# An antibody Fv against the response regulatory domain of PilR

The surface covered by this antibody Fv combined a helix bearing acidic and hydrophobic side chains, a neighbouring cluster of acids, and loops offering proline, alanine and positively charged residues. It belonged to the response regulatory domain of PilR from Pseudomonas aeruginosa.

Target sequence: KALIVDDEPDIRELLEITLGRMKLDTRSARNVKEARELLAREPFDLCLTDMRLPDGSGLDLVQYIQQRHPQTPVAMITAYGSLDTAIQALKAGAFDFLTKPVDLGRLRELVATAL

Starting design: VH: EVQLVESGGGLVQPGGSLRLSCAASGFTIEDKYIHWVRQAPGKGLEWVARIYPEVTLIRYADSVKGRFTISADTSKNTAYLQMNSLRAEDTAVYYCAKGLSKESKDVMGVWGQGTLVTVSS VL: DIQMTQSPSSLSASVGDRVTITCRASQDIERRDRNYLAWYQQKPGKAPKLLIYWASSLQSGVPSRFSGSGSGTDFTLTISSLQPEDFATYYCQQARRTPLTFGQGTKVEIK

The two are predicted to dock like this:
Amino acid sequence: KALIVDDEPDIRELLEITLGRMKLDTRSARNVKEARELLAREPFDLCLTDMRLPDGSGLDLVQYIQQRHPQTPVAMITAYGSLDTAIQALKAGAFDFLTKPVDLGRLRELVATAL
Amino acid sequence: EVQLVESGGGLVQPGGSLRLSCAASGFTIEDKYIHWVRQAPGKGLEWVARIYPEVTLIRYADSVKGRFTISADTSKNTAYLQMNSLRAEDTAVYYCAKGLSKESKDVMGVWGQGTLVTVSS
Amino acid sequence: DIQMTQSPSSLSASVGDRVTITCRASQDIERRDRNYLAWYQQKPGKAPKLLIYWASSLQSGVPSRFSGSGSGTDFTLTISSLQPEDFATYYCQQARRTPLTFGQGTKVEIK
């Protein structure tokens, strides 16, 4: 089961379909608040979160997951992968990151590695 | 050369059906955003539908939901628009278009020549 | 849905004139410092042709006399020195969210 956190409907649906074809159930959140509510309700095998969310930073969500749900691996999705952005994501506890526009091949590899 | 060619337009009675084709050459449609945009005679442009074939991610304008179906056959490198329950207000030139890039998926960078659909008794 | 309103509906101008067309979105179409607005040119009997994307980026092969500006809800297409081949109808379009929507068009006539 995977948690998807992104405020863009097209990105959420793209990820839902792609992961569904990999036999993963998905739950989606549009912001940090919804993501925290879902994490409190049920366990997840993977979390994918956008860097910028309407109500906060994806980095803060990564830190929350590492602190409260350390068994859940998390990867960051970012508009541009800079060395600084990558370092921030990894330091916060993300196991990997993706750049937008999302390459479906890279996404599948990242998910396979997490599982 | 990147090209889109529409076909399948014609005259049809209200309530009828018609299937439009958008044949692509010079690129593969699987990982591209393909749109249909229509223009009624003497009127402006109206977006109709979009497909991203790789995962079959689809969006429709409200005016066509439930009546039109966008699809793609990647083996033929062709997108389709199945139009059912046609109405007089569907009369238009129908263009297919390719999104400029994955970052500008909803900006139409390449257009076909259009195909005319006339819905009349 | 986001409505796009262009002004004027038509205009007449002479070769060499500076022409300005405006487009207003009913909602903010900026996201993460990018304005999701495109401009198209359409000549009679032809498909539209992309001129400008992201409000101000000039599409390859488009003459530099065309420029776009604006942010948020208010946008402008400028033709700095109108040429005879610029006789056409111009459309703005928001690309921020579906349903994608176009302005009603501005017809530019050469005197």
């Amino acid at each position: 089961k995977a948690l998807i956190v992104d405020d863009e409907p097209d990105i959420r649906e793209l990820l839902e379909i792609t992961l569904g074809r990999m036999k993963l159930d998905t739950r989606s959140a549009r912001n940090v608040k919804e993501a925290r509510e879902l994490l409190a309700r049920e366990p997840f095998d993977l979390c994918l979160t956008d860097m910028r969310l309407p109500d906060g930073s994806g980095l803060d969500l990564v830190q929350y997951i590492q602190q409260r749900h350390p068994q859940t691996p998390v990867a960051m999705i970012t508009a541009y992968g800079s060395l600084d952005t990558a370092i921030q994501a990894l330091k916060a506890g993300a196991f990997d990151f993706l750049t937008k526009p999302v390459d479906l091949g890279r996404l599948r590899e990242l998910v396979a590695t997490a599982l | 050369e990147v090209q889109l060619v529409e076909s399948g337009g014609g005259l049809v009675q209200p309530g009828g059906s018609l299937r439009l084709s958008c044949a692509a050459s010079g690129f593969t449609i699987e990982d591209k955003y393909i749109h249909w945009v229509r223009q009624a005679p003497g009127k402006g442009l109206e977006w109709v539908a979009r497909i991203y074939p790789e995962v079959t991610l689809i969006r429709y304008a409200d005016s066509v939901k439930g009546r039109f179906t966008i699809s793609a056959d990647t083996s033929k490198n062709t997108a389709y628009l199945q139009m059912n329950s046609l109405r007089a207000e569907d009369t238009a030139v129908y263009y297919c278009a390719k999104g400029l890039s994955k970052e500008s998926k909803d900006v139409m960078g390449v257009w076909g020549q259009g195909t005319l659909v006339t819905v009349s008794s | 849905d986001i409505q796009m309103t262009q002004s004027p509906s038509s205009l007449s101008a002479s070769v060499g004139d500076r022409v300005t067309i405006t487009c207003r979105a009913s909602q903010d179409i900026e996201r993460r410092d990018r304005n999701y607005l495109a401009w198209y040119q359409q000549k009679p009997g032809k498909a539209p042709k992309l001129l400008i994307y992201w409000a101000s980026s000039l599409q390859s092969g488009v003459p530099s006399r065309f420029s776009g500006s604006g942010s948020g809800t208010d946008f402008t297409l400028t033709i700095s020195s109108l040429q005879p081949e610029d006789f056409a109808t111009y459309y703005c379009q928001q690309a921020r969210r579906t349903p994608l929507t176009f302005g009603q068009g501005t017809k530019v006539e050469i005197k």

All structures and outcomes here came from computation, and no affinity was measured. Residues were numbered sequentially along each chain.

## CDR-H3 and CDR-L1

We began with heavy-chain glutamate 103 to aspartate, in CDR-H3, where the glutamate lay against the target's Pro101. The variant finished level with the starting design in the prediction and was not kept. Aspartate only grazed Pro101, while heavy-chain Val55 gained a backbone hydrogen bond to the target's Arg21. A shorter acid was apparently tolerated.

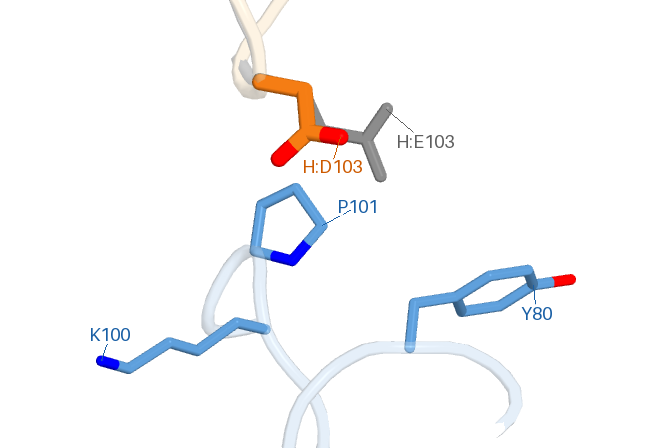
Heavy-chain glutamate 103 to aspartate near Lys100 and Pro101, with the old side chain gray, the new one orange and target residues blue. These views use one predicted model apiece and draw its polar contacts as dashes; the description keeps to bonds found in a majority of the models.

Next came light-chain arginine 32 to tyrosine, in CDR-L1. The arginine formed salt bridges with the target's Asp7 and Asp50 and hydrogen-bonded to the backbone of Arg52, but sat close to the positive charges of Arg52 and Lys100. This variant came out ahead in the prediction and became the current lead. Tyrosine hydrogen-bonded to Asp50 and rested against Arg52 and Ala79, while light-chain Arg31 picked up a salt bridge to Asp50. A neutral, polar ring probably relieved repulsion while still serving this site of mixed charge.

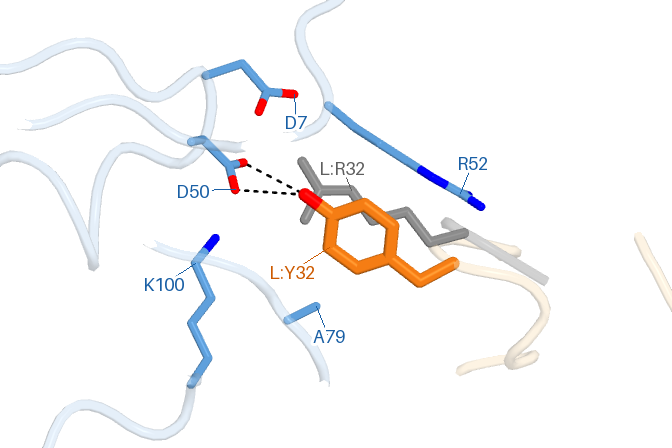
Light-chain arginine 32 to tyrosine among the target's Asp7, Asp50, Arg52, Ala79 and Lys100.

Light-chain glutamate 30 to serine changed a nearby residue with no lasting target contact. The prediction was essentially unchanged, and the current lead stayed. Serine made no steady contact either, suggesting that this charge mattered little.

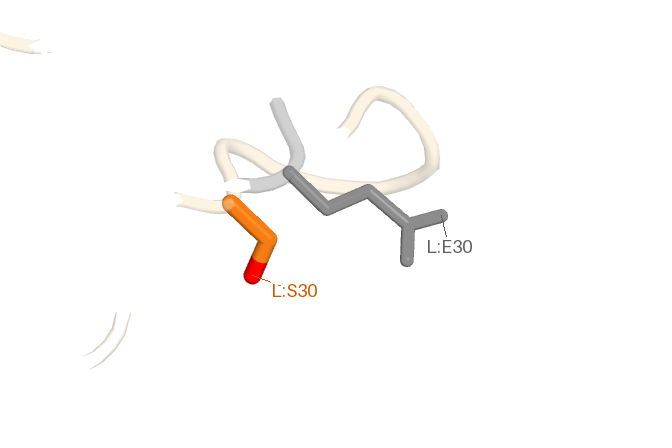
Light-chain glutamate 30 to serine, with no target residue near enough to draw.

## Around the target's Asp10 and Pro101

Heavy-chain arginine 59 to glutamine altered a CDR-H2 residue that formed salt bridges with the target's Asp10 and Glu13 and hydrogen-bonded to the backbone of Pro9. The variant fell far behind in the prediction, and the antibody could not be placed reliably. Glutamine can donate hydrogen bonds, but probably lacked the charge and reach these acids called for.

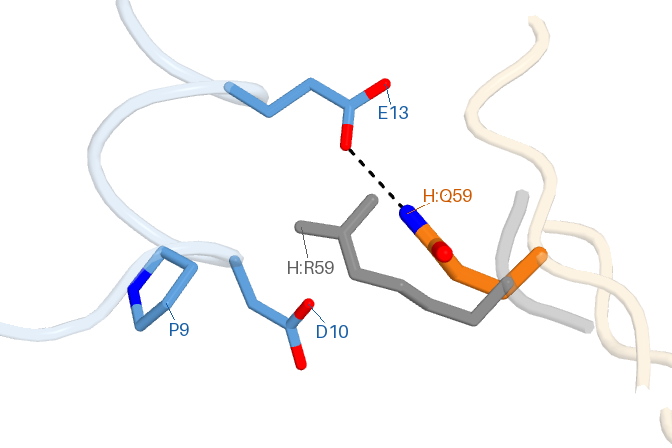
Heavy-chain arginine 59 to glutamine beside the target's Pro9, Asp10 and Glu13.

In CDR-H3, heavy-chain lysine 102 to arginine replaced a side chain resting on the target's Pro101. It came out behind the current lead. Arginine still met Pro101, and light-chain Arg96 gained a salt bridge to the target's Glu8, so the contacts did not explain the loss.

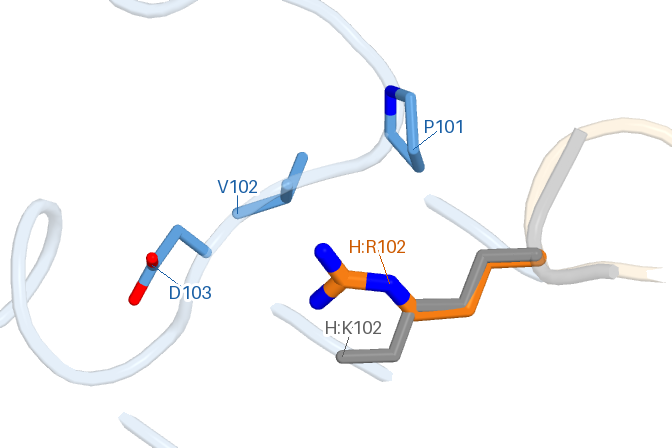
Heavy-chain lysine 102 to arginine near the target's Pro101, Val102 and Asp103.

One variant combined heavy-chain arginine 59 to leucine with light-chain arginine 97 to lysine, in CDR-L3. The former arginine engaged the target's Pro9, Asp10 and Glu13; the latter had no steady partner. The prediction put the pair far behind, with no dependable binding arrangement. Losing the heavy-chain salt bridges would fit the glutamine result, although the changes could not be separated.

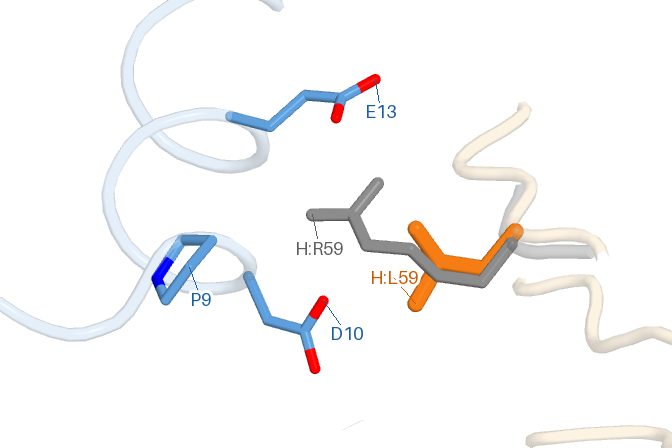
Heavy-chain arginine 59 to leucine near the target's Pro9, Asp10 and Glu13, with the variant overlaid on the earlier design's pose.

Heavy-chain glutamate 103 to tyrosine returned to the acid lying against the target's Pro101. This variant trailed by a wide margin in the prediction, even though the ring touched Tyr80 as well as Pro101. Added contact perhaps failed to make up for added bulk or lost negative charge.

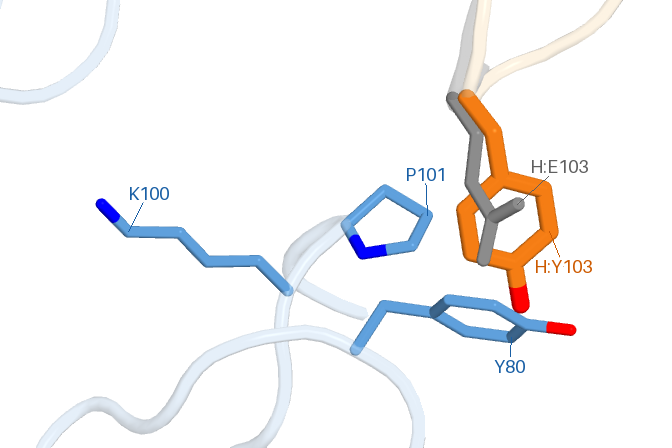
Heavy-chain glutamate 103 to tyrosine beside the target's Tyr80, Lys100 and Pro101.

## CDR-H2 along the helix

Heavy-chain leucine 57 to arginine changed a residue that leaned on the target's Glu13. It came out far behind, and the modelled placement became uncertain. Despite the nearby acids, another long cation may have been hard to accommodate beside heavy-chain Arg50 and Arg59.

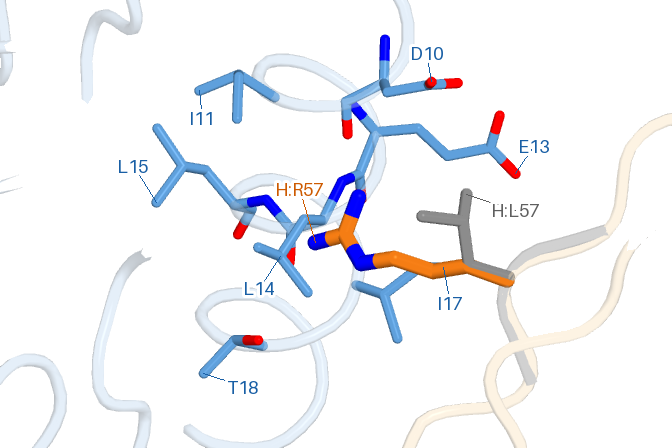
Heavy-chain leucine 57 to arginine near the target's Asp10, Glu13, Leu14 and Ile17, with the variant overlaid on the earlier design's pose.

Heavy-chain leucine 57 to glycine removed that same side chain from against Glu13. The prediction again left the variant far behind, without a trustworthy complex. Glycine offers little surface and loosens a loop, so this position probably needed some nonpolar bulk.

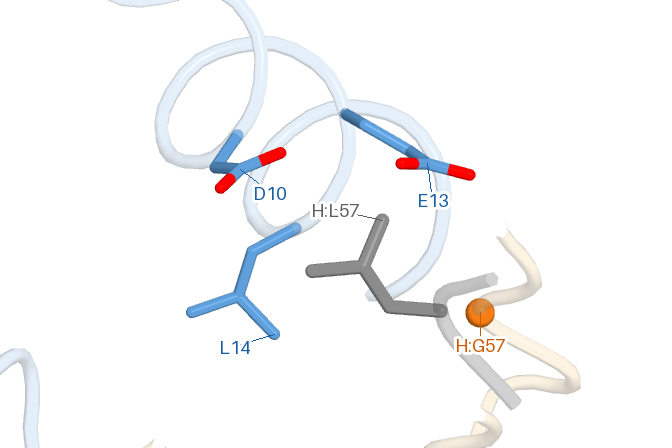
Heavy-chain leucine 57 to glycine beside the target's Asp10, Glu13 and Leu14.

Heavy-chain valine 55 to leucine enlarged a residue nestled against the target's Leu14 and Ile17. This one landed far behind the current lead, with no convincing placement. The hydrophobic patch may have had room for compact valine but not for a longer, differently branched side chain.

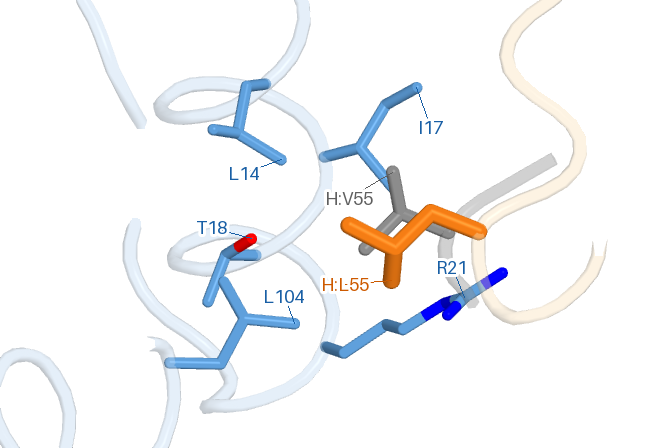
Heavy-chain valine 55 to leucine near the target's Leu14, Ile17, Thr18, Arg21 and Leu104.

## Across the heavy-chain loops

Heavy-chain lysine 102 to arginine was then paired with heavy-chain lysine 105 to isoleucine. Lys102 touched the target's Pro101, while Lys105 lay along Asp10 and formed a salt bridge with it. Together they came out far behind in the prediction and gave no reliable complex. The arginine alone had cost less, so losing the Asp10 salt bridge plausibly added to the damage.

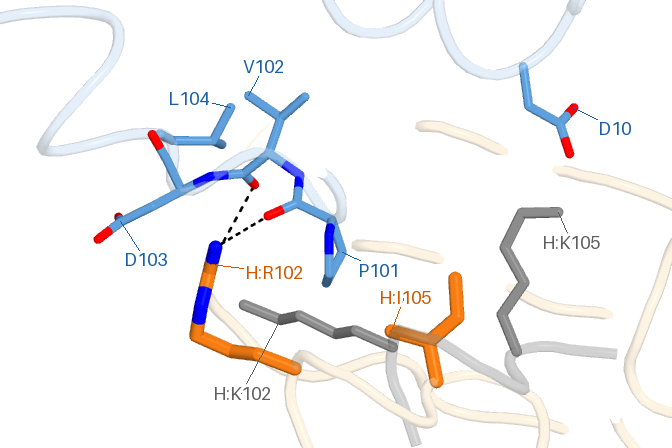
Heavy-chain lysine 102 to arginine and lysine 105 to isoleucine near the target's Asp10 and Pro101.

Heavy-chain lysine 32 to serine concerned a CDR-H1 residue without a steady target partner. The variant drew even with the current lead and was set aside. Serine likewise made no lasting contact, consistent with a tolerant position.

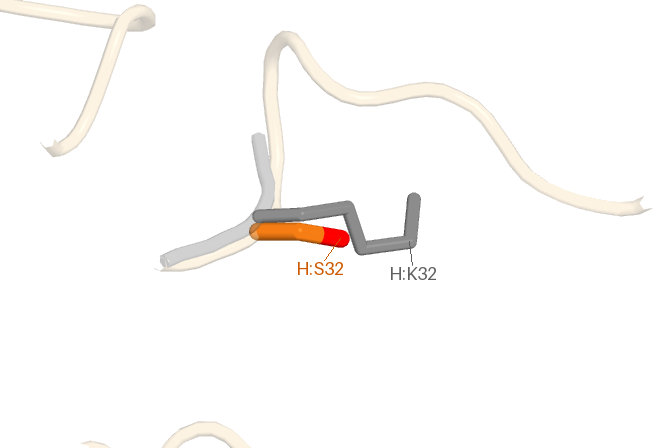
Heavy-chain lysine 32 to serine, with no target residue close enough to show.

Heavy-chain glutamate 103 to methionine again changed the acid touching the target's Pro101. In the prediction it finished behind, although methionine reached both Lys100 and Pro101. With aspartate tolerated and both uncharged replacements losing ground, negative charge seemed useful near Lys100, though no salt bridge appeared there.

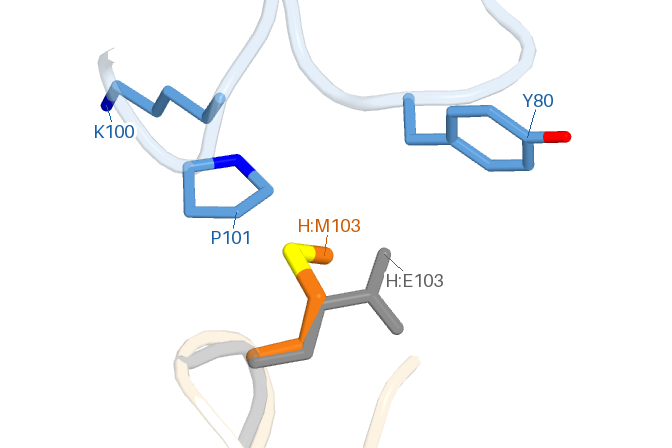
Heavy-chain glutamate 103 to methionine beside the target's Tyr80, Lys100 and Pro101.

Another variant joined heavy-chain lysine 32 to asparagine with heavy-chain leucine 57 to methionine. The lysine had no steady contact, and the leucine rested on the target's Glu13. The pair came out ahead in the prediction, and both changes entered the current lead. Asparagine found no lasting partner, methionine spread across Asp10, Glu13 and Leu14, and heavy-chain Glu103 lost touch with Pro101. Flexible, nonpolar methionine may have followed the helix more closely, but neither change was tested alone.

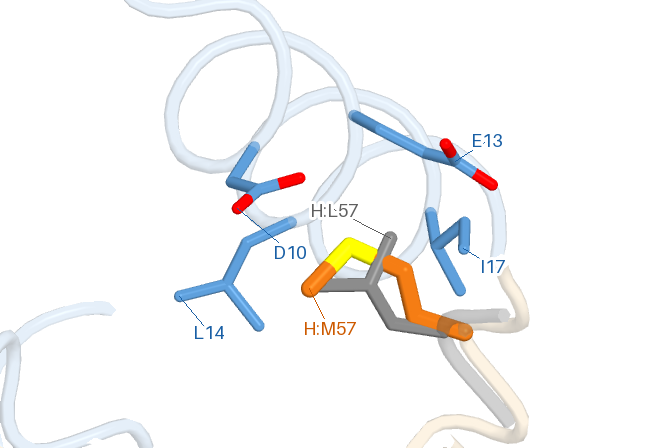
Heavy-chain leucine 57 to methionine against the target's Asp10, Glu13, Leu14 and Ile17.

## Within CDR-L1

Light-chain tyrosine 36 to glutamine changed a residue with no persistent target contact. The prediction placed it ahead, making it the current lead. Glutamine made no steady contact either, but light-chain Tyr32 left the target's Arg52, settled against Ala79 and hydrogen-bonded to Lys100. Heavy-chain Glu103 also regained Pro101. The benefit was probably indirect, through the way the loop sat.

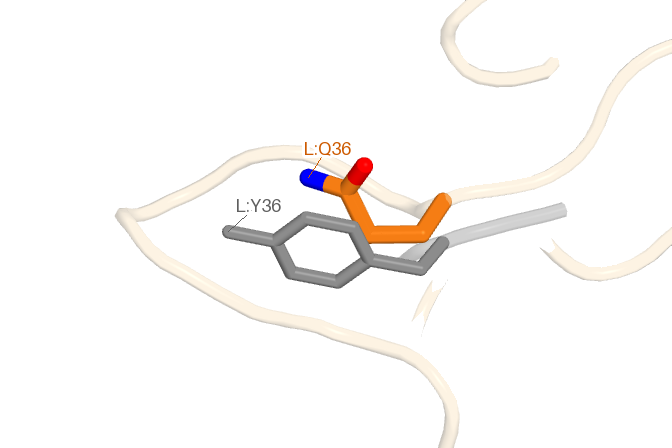
Light-chain tyrosine 36 to glutamine, with no target residue within drawing range.

Light-chain tyrosine 32 to phenylalanine removed the hydroxyl from a ring that touched the target's Ala79 and Lys100 and hydrogen-bonded to the latter. The variant came out behind in the prediction. Phenylalanine still touched both residues but lost the hydrogen bond, suggesting that the hydroxyl contributed.

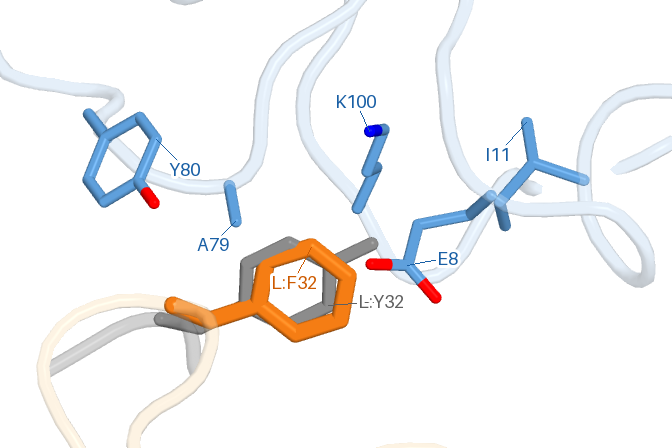
Light-chain tyrosine 32 to phenylalanine near the target's Glu8, Ala79, Tyr80 and Lys100.

## The whole interface

The best design carried light-chain Tyr32 and Gln36 with heavy-chain Asn32 and Met57. It came out far ahead of the start in the prediction, with a confidently modelled interface.

Final design: VH: EVQLVESGGGLVQPGGSLRLSCAASGFTIEDNYIHWVRQAPGKGLEWVARIYPEVTMIRYADSVKGRFTISADTSKNTAYLQMNSLRAEDTAVYYCAKGLSKESKDVMGVWGQGTLVTVSS VL: DIQMTQSPSSLSASVGDRVTITCRASQDIERYDRNQLAWYQQKPGKAPKLLIYWASSLQSGVPSRFSGSGSGTDFTLTISSLQPEDFATYYCQQARRTPLTFGQGTKVEIK

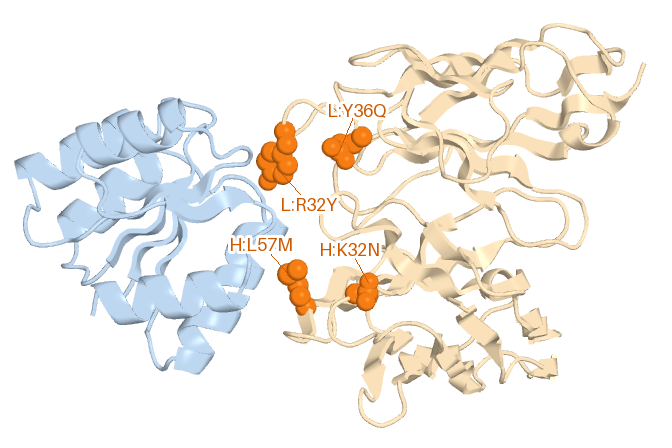
The final complex, with the target pale blue, the binder pale orange and side chains differing from the start as orange spheres.

The predictions favored positive charges facing the target's acids: heavy-chain Arg50, Arg59 and Lys105 at Asp10, with Arg59 also reaching Glu13. In the final model, light-chain Arg31 met Asp6, Asp7 and Glu8, light-chain Arg96 met Glu8, and light-chain Asp33 paired with Arg52, although these binder residues were never varied.

Along the helix, the predictions favored compact heavy-chain Val55 against Leu14 and Ile17, and a flexible nonpolar side chain at heavy-chain position 57. Near Pro101, they favored heavy-chain Lys102 and an acid at 103. Beside Ala79 and Lys100, they favored a hydrogen-bonding ring at light-chain position 32, with glutamine at 36 apparently helping indirectly.

The changes to avoid, by the same predictions, were neutralizing the partners of Asp10, enlarging heavy-chain Val55, putting arginine or glycine at heavy-chain position 57, and trading the acid at heavy-chain position 103 for uncharged bulk.